The target is the 25S rRNA adenine-N(1) methyltransferase from Saccharomycetales.

Target sequence: MILQQDFMKRDLPKSDKEKYNLISCSLVLNFVPSHEERGQMLKRITQFLKKPVASIDKSQQLRLLSSLFLVLPLPCVTNSRYLDKEHLQKIMKSLGFTQTFYHEAKKVAYWIFDWDGKIQRNASFTKKELHSGSNRNNFCITL

Starting nanobody, numbered sequentially along the chain: DVQLQASGGGSVQAGGSLRLSCVASQNKEPFFAVGWYRQVPGSQRERVALIVDDVAFYAGSVEGRFTISRDNAKNSIYLQMNNLKPEDSAVYYCRAIRNGSYWGQGTQVTVSS

Computed backbone of the complex, before any changes:
């Protein structure tokens, strides 16, 4: 697990030895104050993941999976004007991530996203109100 | 370097139970994530169950029937499989993740109807 401060200050990996099969972003994204910086953090994670391996060996098919474990406070996706679970899936899919597991606890939500190995440069998501309501928070992710 | 040894497979009638075990050769630090996967010949290996940061995840086809657990003191990973069905027949592989991934050699599970 890599803390936000270490991750945002860390130089980009120079080799596969500095990359990971699994990165945890656990209750970190919600402390990033800028909507755009949240999106850039998710995008930056792809540069720290190993590309899925296509070579055939006794475990090659499972080494094709490089994943993000994401944890957010539940209201970020259930009670926000600008984000819900479906919109998060769209943002993550634009970065090459497929949601393969989801688990909802009382106060937090958990995801596993599997990465396709391609660095995406053209994804764009602007701030758009998806849900209205005076009691909804403003948590938002833009790219 | 870590070696994983999987065991506990076998033949069982539909509706039966099996408990798979996976023992790691190294016991100095707990793994960040552990899991069980299965593969039928000619198909891609699928994820069955995963623990990441003490949160368990299950494939929909096994949820409610399978339970993943681990014992860090014994460097062991377990899969309790209840109410087994013929479609659960596969080679089951354990996986452990720290900085890289480590895989077990597989253990065969055969469920007859």
């Amino acid at each position: 697990m890599i803390l936000q401060q270490d991750f945002m200050k860390r130089d980009l990996p120079k080799s596969d030895k500095e990359k990971y099969n699994l990165i945890s972003c656990s209750l970190v994204l919600n402390f990033v104050p800028s909507h755009e910086e949240r999106g850039q953090m998710l995008k930056r994670i792809t540069q720290f993941l190993k590309k899925p391996v296509a070579s055939i060996d006794k475990s090659q098919q499972l080494r094709l999976l490089s994943s993000l474990f994401l944890v957010l406070p539940l209201p970020c996706v259930t009670n926000s004007r600008y984000l819900d679970k479906e919109h998060l899936q769209k943002i993550m899919k634009s970065l090459g991530f497929t949601q393969t597991f989801y688990h909802e606890a009382k106060k937090v939500a958990y995801w596993i996203f599997d990465w396709d190995g391609k660095i995406q440069r053209n994804a764009s998501f602007t701030k758009k109100e998806l849900h209205s309501g005076s009691n909804r928070n403003n948590f938002c992710i833009t790219l | 370097d870590v070696q994983l040894q999987a065991s506990g497979g076998g033949s069982v009638q539909a509706g039966g139970s099996l408990r798979l075990s996976c023992v790691a050769s190294q016991n100095k630090e707990p793994f960040f994530a552990v899991g069980w996967y299965r593969q039928v010949p000619g198909s891609q290996r699928e994820r069955v169950a995963l623990i990441v940061d003490d949160v368990a995840f299950y494939a929909g086809s096994v949820e409610g029937r399978f339970t993943i657990s681990r014992d860090n003191a014994k460097n062991s990973i377990y899969l309790q499989m209840n109410n087994l069905k013929p479609e659960d027949s596969a080679v089951y592989y354990c996986r452990a993740i720290r900085n890289g991934s480590y895989w077990g050699q597989g253990t065969q599970v055969t469920v007859s109807s």

All structures and binding effects here are computed rather than measured, and may be mistaken.

## Trial 1: positions 33 and 57

The binder's A33, in CDR1, grazes target L22, while its F57, in CDR2, lies against target F69, F101, H103, Y110 and I112. With A to V at position 33 and F to L at position 57, is the binder predicted to hold on more firmly?

No, less firmly, so the starting design remains the current lead. The variant cannot be placed reliably on the target. Losing a ring from this largely aromatic patch may hurt, but either substitution could be responsible.

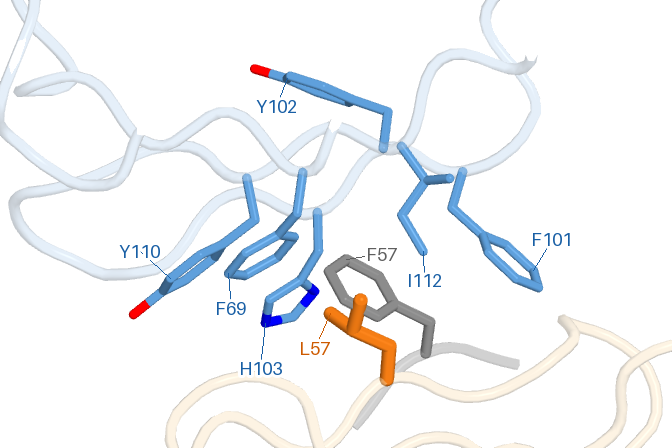
F to L at position 57 among target F69, F101, Y102, H103, Y110 and I112, with the old side chain gray, the new one orange and target residues blue. In every panel, a dashed line is a polar contact in that particular model; some don't hold up in repeat predictions, and the text doesn't count them.

## Trial 2: positions 57 and 58

Beside the binder's broadly engaged F57, its Y58 only brushes target F101. Would a variant with F to M at position 57 and Y to S at position 58 outcompete the current lead?

Plausibly not; they are modelled as evenly matched, and the lead stays. M57 keeps target F69, F101 and I112 but gives up H103 and Y110, while S58 still brushes F101. A flexible hydrophobic chain may cover enough of the patch.

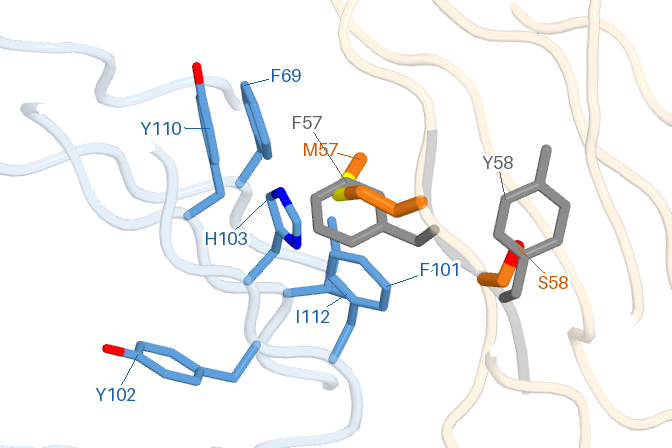
F to M at position 57 and Y to S at position 58, with target F69, F101, Y102, H103, Y110 and I112.

## Trial 3: positions 57 and 58 again

The same pair, one spanning the target's aromatic patch and one at its edge, now takes F to I at position 57 and Y to F at position 58. True or false: the binder is expected to bind less well than the current lead?

False; predicted binding is about equal, and neither substitution is kept. I57 meets target F69, F101 and I112, and F58 stays peripheral. Binder Y37 and R95 pick up target L65, and binder R47 replaces L50 against target I112, which may offset the smaller reach of isoleucine.

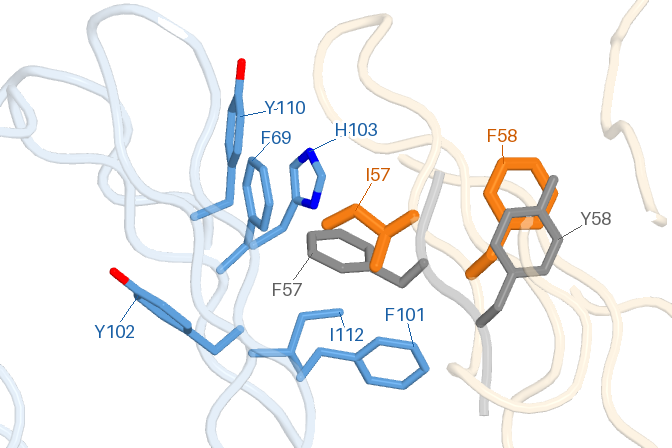
F to I at position 57 and Y to F at position 58, with target F69, F101, Y102, H103, Y110 and I112.

## Trial 4: position 100

In CDR3, the binder's G100 just reaches target N21. Suppose G to S at position 100 is introduced. What happens to binding?

Little change is predicted, and glycine stays. S100 makes no lasting contact with the target, so its hydroxyl apparently has nothing to add.

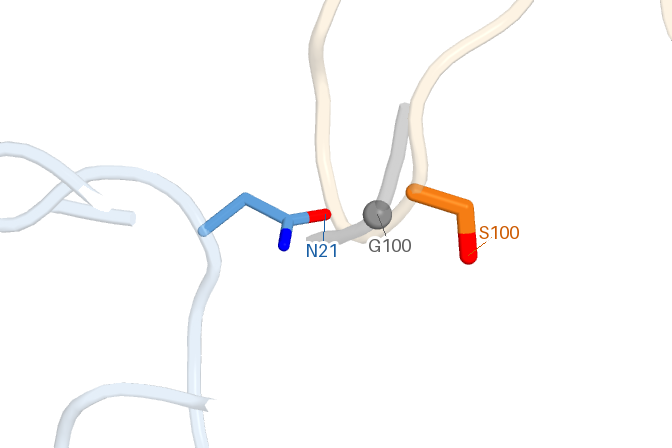
G to S at position 100, with target N21.

## Trial 5: positions 53, 58 and 101

Binder D53 lightly touches target S26 and F69, binder Y58 brushes target F101, and binder S101 hydrogen-bonds to target N21. Given D to E at position 53, Y to F at position 58 and S to N at position 101, is the modelled hold firmer?

Yes, it is predicted to be firmer, and this variant becomes the current lead. E53 hydrogen-bonds to target S24 and rests against F69. F58 and N101 keep their predecessors' contacts, while binder L50 leaves target I112. Glutamate's extra methylene plausibly supplies the needed reach, although the trial does not separate the three substitutions.

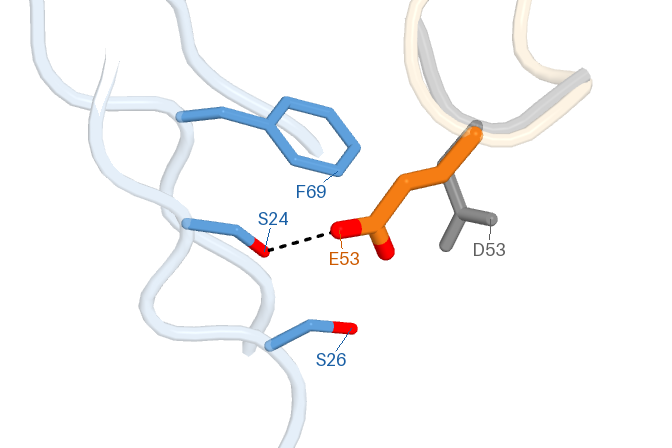
D to E at position 53, with target S24, S26 and F69.

## Trial 6: positions 50, 52 and 58

In the binder's CDR2, L50 leans on target F101, V52 sits against target L22 and F69, and F58 skims target F101. Would L to V at position 50, V to S at position 52 and F to L at position 58 let a variant outcompete the current lead?

No, it is predicted to lose by a wide margin and is dropped. No dependable bound arrangement emerges. Shrinking three hydrophobic side chains, and making one polar, may remove too much of the surface that meets the target's strands.

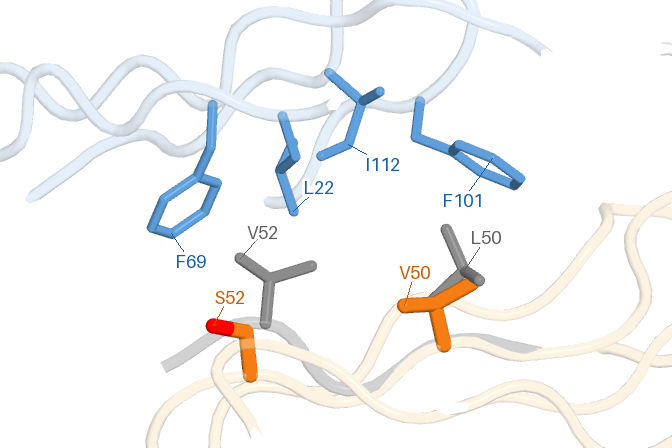
V to S at position 52 and L to V at position 50, overlaid on the earlier design's pose, with target L22, F69, F101 and I112.

## Trial 7: position 29

The binder's E29, in CDR1, has no regular partner on the target. True or false: with E to Y at position 29, predicted binding falls below that of the current lead?

False; it is computed to bind about as well, and the lead is unchanged. Y29 also finds no partner, suggesting that a ring offers little this far from the target.

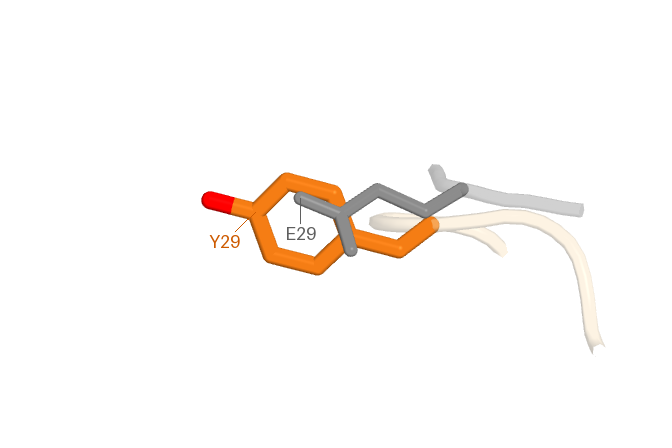
E to Y at position 29, with no target residue near enough to draw.

## Trial 8: position 54

The binder's D54 lies between two contacting CDR2 residues but does not itself engage the target consistently. Suppose it undergoes D to G at position 54. How does binding respond?

The prediction hardly moves, and aspartate is retained. G54 is equally unengaged, so the negative charge here seems dispensable.

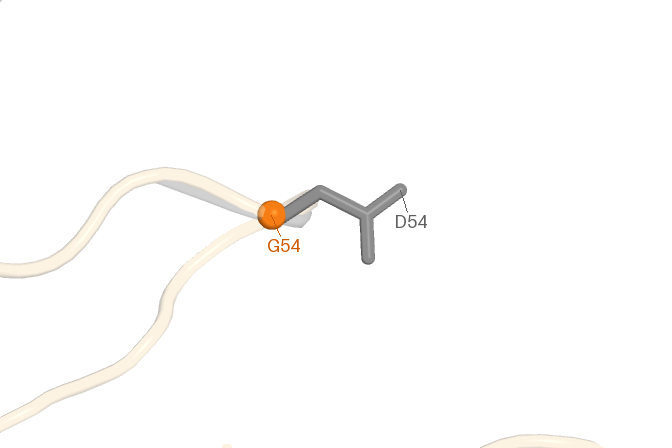
D to G at position 54, with no target residue close enough to show.

## Trial 9: position 55

The binder's V55, in CDR2, nestles against target F69 and Y110. With V to K at position 55, would the modelled grip tighten?

No, it is predicted to be far looser, so valine stays. K55 lies along target Y110 and hydrogen-bonds to it, but loses F69, and binder N101 loses its bond to target N21. A compact nonpolar group probably suits these rings better than a long charged one, even one that adds a hydrogen bond.

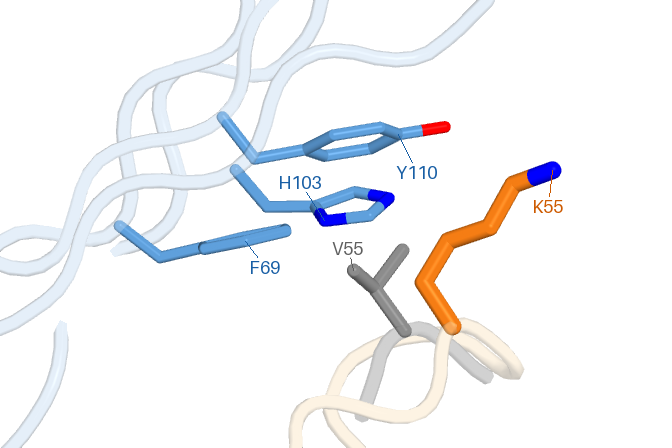
V to K at position 55, with target F69, H103 and Y110.

## Trial 10: position 32

In CDR1, the binder's F32 covers target L22 and S24. Would the variant with F to S at position 32 beat the current lead to the target?

Plausibly not; the two are predicted to be level, and the lead stands. S32 makes no persistent contact, binder V52 parts from target L22, and binder V55 from target F69. The contacts do not explain why these losses cost so little, but the ring appears nonessential.

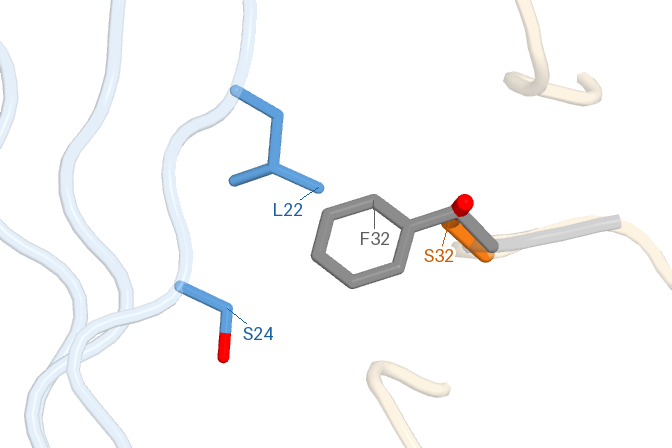
F to S at position 32, with target L22 and S24.

## Trial 11: positions 53 and 57

Binder E53 bonds to target S24 and rests on F69, while binder F57 spans the aromatic patch. True or false: with E to S at position 53 and F to M at position 57, modelled binding no longer matches the current lead?

True, it is predicted to bind less well and is set aside. S53 lacks the bond and only grazes target F69, and M57 misses target H103 and Y110. Binder L50 regains target I112, but binder V55 and N101 lose target F69 and N21, respectively. Since methionine is tolerated in trial 2, losing glutamate is the likelier cause, though the backgrounds differ.

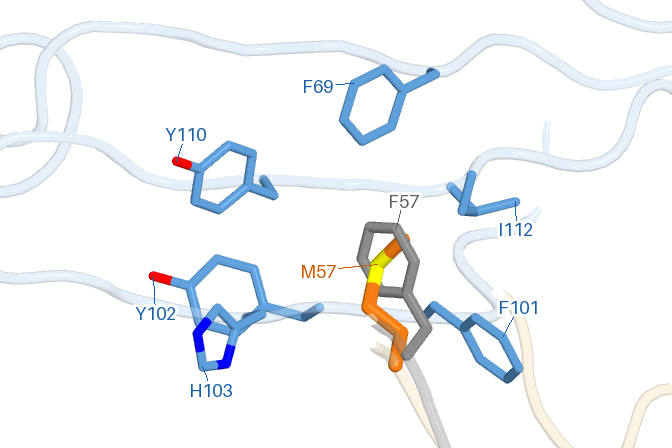
F to M at position 57, with target F69, F101, Y102, H103, Y110 and I112.

## Trial 12: positions 33, 52 and 53

Binder A33 skims target L22, binder V52 meets target L22 and F69, and binder E53 engages target S24 and F69. Suppose A to M at position 33, V to R at position 52 and E to S at position 53 arrive together. What becomes of binding?

It is expected to weaken greatly, and the lead stays. The variant has no trustworthy placement. Arginine may be too large and charged for valine's nonpolar site, and serine too short to reach target S24, but their effects cannot be separated from methionine's.

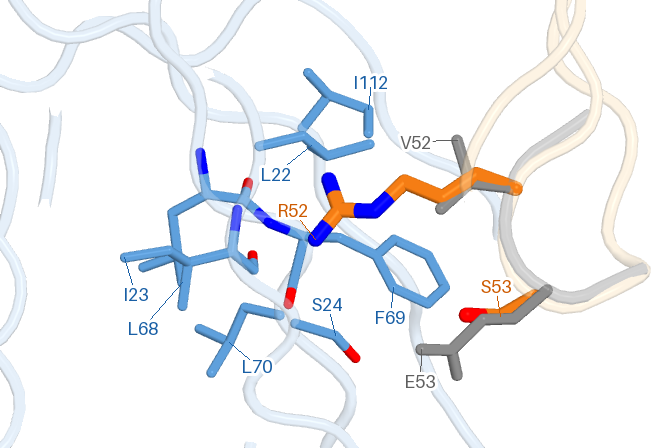
V to R at position 52 and E to S at position 53, overlaid on the earlier design's pose, with target L22, I23, S24, L68, F69, L70 and I112.

## Trial 13: positions 32 and 50

Binder F32 lies over target L22 and S24, and binder L50 against target F101. Do F to W at position 32 and L to M at position 50 give a firmer predicted hold?

No, the computed hold is weaker, and neither is kept. W32 adds target I23 to the old contacts, and M50 still meets target F101. The contacts leave the decline unexplained, but touching more residues evidently guarantees nothing.

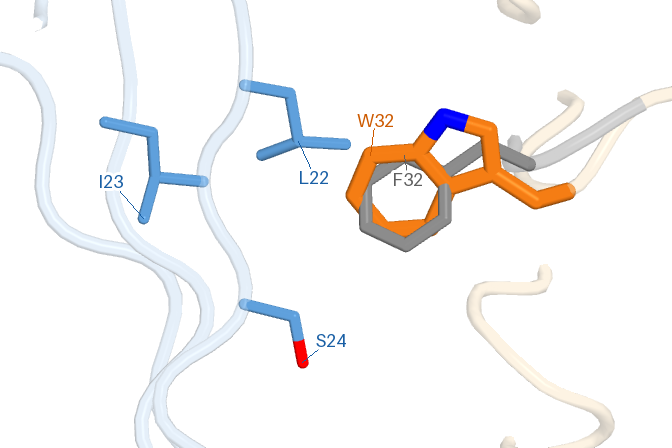
F to W at position 32, with target L22, I23 and S24.

## Trial 14: positions 32 and 98

While binder F32 contacts target L22 and S24, binder R98, in CDR3, has no stable partner. Would a variant with F to L at position 32 and R to N at position 98 outcompete the current lead?

Yes, it is predicted to, and it becomes the current lead. L32 rests on target L22 alone, and N98 remains unengaged. Binder V52 loses target L22, and binder N101 its bond to target N21. Leucine may fit more comfortably, or removing a charge may help; the contacts do not account for the gain.

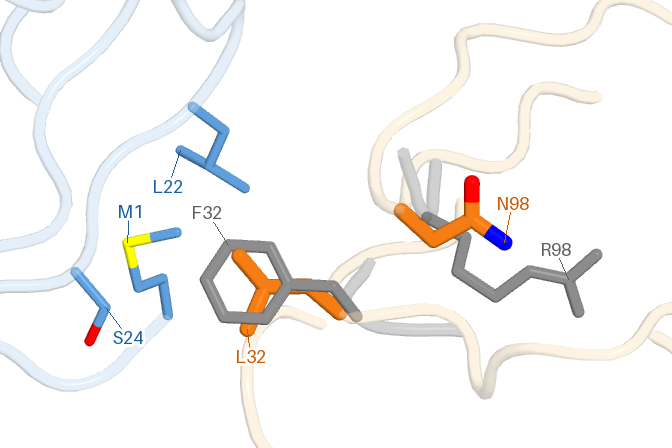
F to L at position 32 and R to N at position 98, with target M1, L22 and S24.

## Trial 15: positions 57, 58 and 99

Binder F57 covers the aromatic patch, while binder F58 and N99 only brush target F101 and Y20, respectively. True or false: F to W at position 57, F to Y at position 58 and N to F at position 99 leave predicted binding below the current lead's?

True, it is computed to be far below, and all three are discarded. The model finds no convincing complex. Tryptophan may be too bulky for the patch, though the other substitutions could contribute.

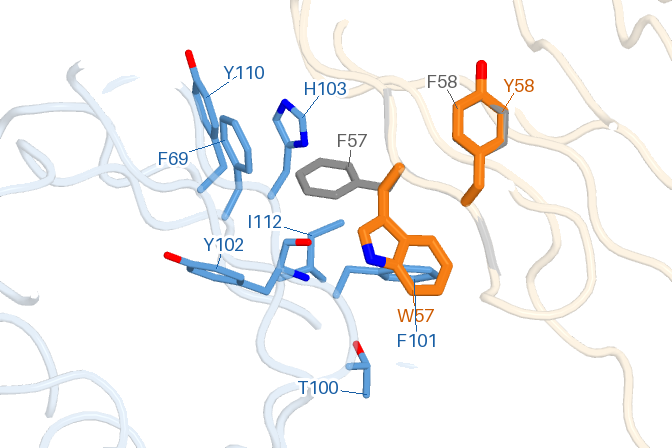
F to W at position 57 and F to Y at position 58, overlaid on the earlier design's pose, with target F69, T100, F101, Y102, H103, Y110 and I112.

## Trial 16: position 33

The binder's small A33 scarcely reaches target L22. Suppose A to L at position 33 is made alone. What happens to binding?

It is predicted to improve, making this variant the current lead. L33 settles against target L22, while binder V55 gains target H103 and binder F57 gains target Y102. The longer hydrophobic chain probably fills space that alanine leaves open. Valine and methionine here, in trials 1 and 12, come with other substitutions, so their own effects are unknown.

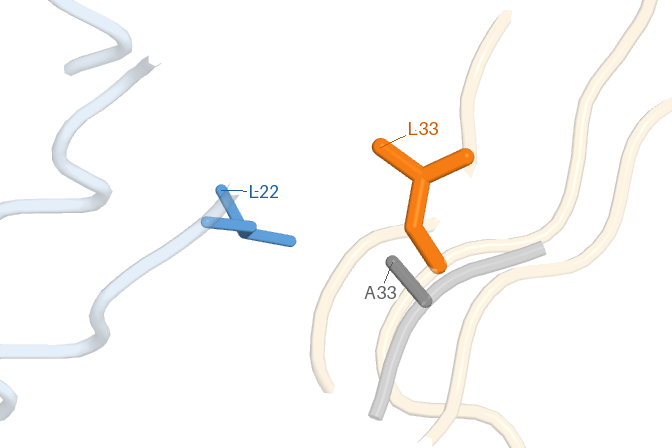
A to L at position 33, with target L22.

## Trial 17: positions 56 and 100

Binder A56 lightly touches target H103, and binder G100 now has no regular target contact. With A to I at position 56 and G to D at position 100, is the binder expected to hold more firmly?

No, less firmly in the prediction, so the lead stands. Neither new side chain engages the target. Binder L32 gains target S24, while binder F57 loses target Y102. Added bulk may shift CDR2, or the new charge may be unfavorable, but neither cause is established.

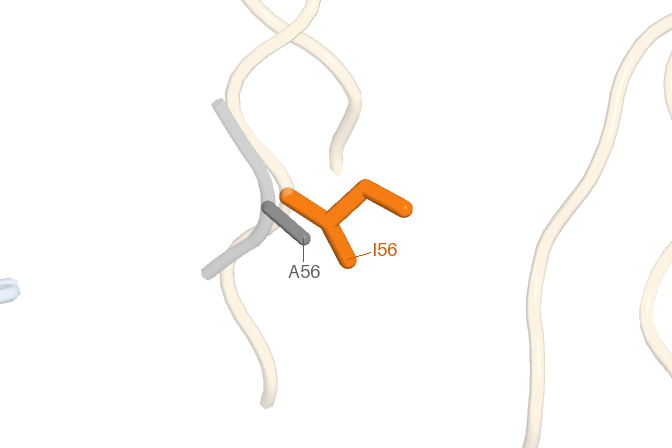
A to I at position 56, with no target residue near enough to draw.

## Trial 18: positions 32, 53 and 58

Binder L32 rests on target L22, binder E53 engages target S24 and F69, and binder F58 skims target F101. Would L to R at position 32, E to D at position 53 and F to Y at position 58 let a variant outcompete the current lead?

No, it is predicted to lose heavily and is not kept. R32 only grazes target L22 and S24, D53 keeps target F69 without the bond to S24, and Y58 stays peripheral. Binder R45 also loses target L62, and binder V55 loses target H103. A charge beside target L22 and a shortened acid plausibly both contribute.

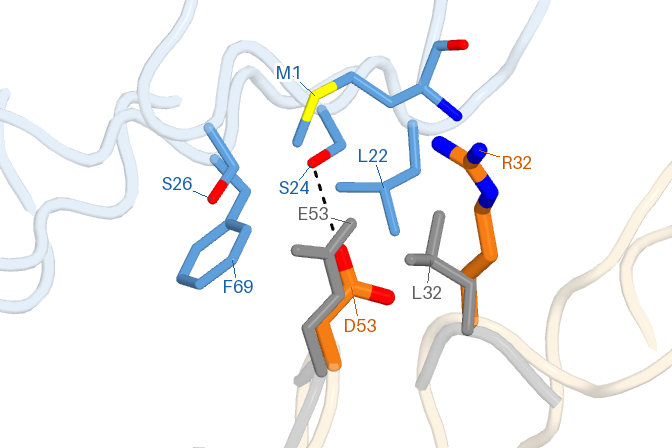
E to D at position 53 and L to R at position 32, with target M1, L22, S24, S26 and F69.

## What the predictions favor

The best design overall comes from trial 16: DVQLQASGGGSVQAGGSLRLSCVASQNKEPFLLVGWYRQVPGSQRERVALIVEDVAFFAGSVEGRFTISRDNAKNSIYLQMNNLKPEDSAVYYCRAINNGNYWGQGTQVTVSS

It carries F to L at position 32, A to L at position 33, D to E at position 53, Y to F at position 58, R to N at position 98 and S to N at position 101. It is predicted to bind far better than the start, with moderate confidence in the modelled interface.

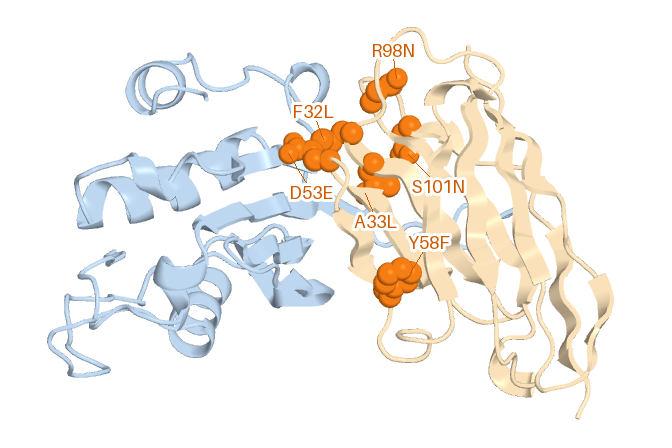
The whole final complex, with the target pale blue, the binder pale orange and side chains that differ from the start as orange spheres.

The predictions favor a hydrophobic CDR2 laid across the target's strands. Binder F57 spans target F69, F101, Y102, H103, Y110 and I112, supported by binder L50, V52 and V55. Methionine or isoleucine can be tolerated at position 57, without predicted gain. Nearby, the favored design has a glutamate at position 53, long enough to bond to target S24, and leucines at positions 32 and 33 against target L22. Only L33 has its benefit shown in isolation.

The binder's framework adds contacts that no trial tests directly. Its R47 forms a salt bridge with target D114, bonds to T100 and leans on F101, while its Q39, Q44, R45 and W103 meet the target loop containing Q60, L62 and R63.

Single substitutions at the outlying binder positions 29, 54 and 100 make little predicted difference. The predictions argue most directly against lysine at position 55. Less certainly, because these come in combinations, they disfavor arginine or serine at 52, arginine at 32, tryptophan at 32 or 57, and shorter side chains at 53. Overall, they favor covering this target's nonpolar surface with moderately sized hydrophobic side chains and keeping positive charge out of those positions.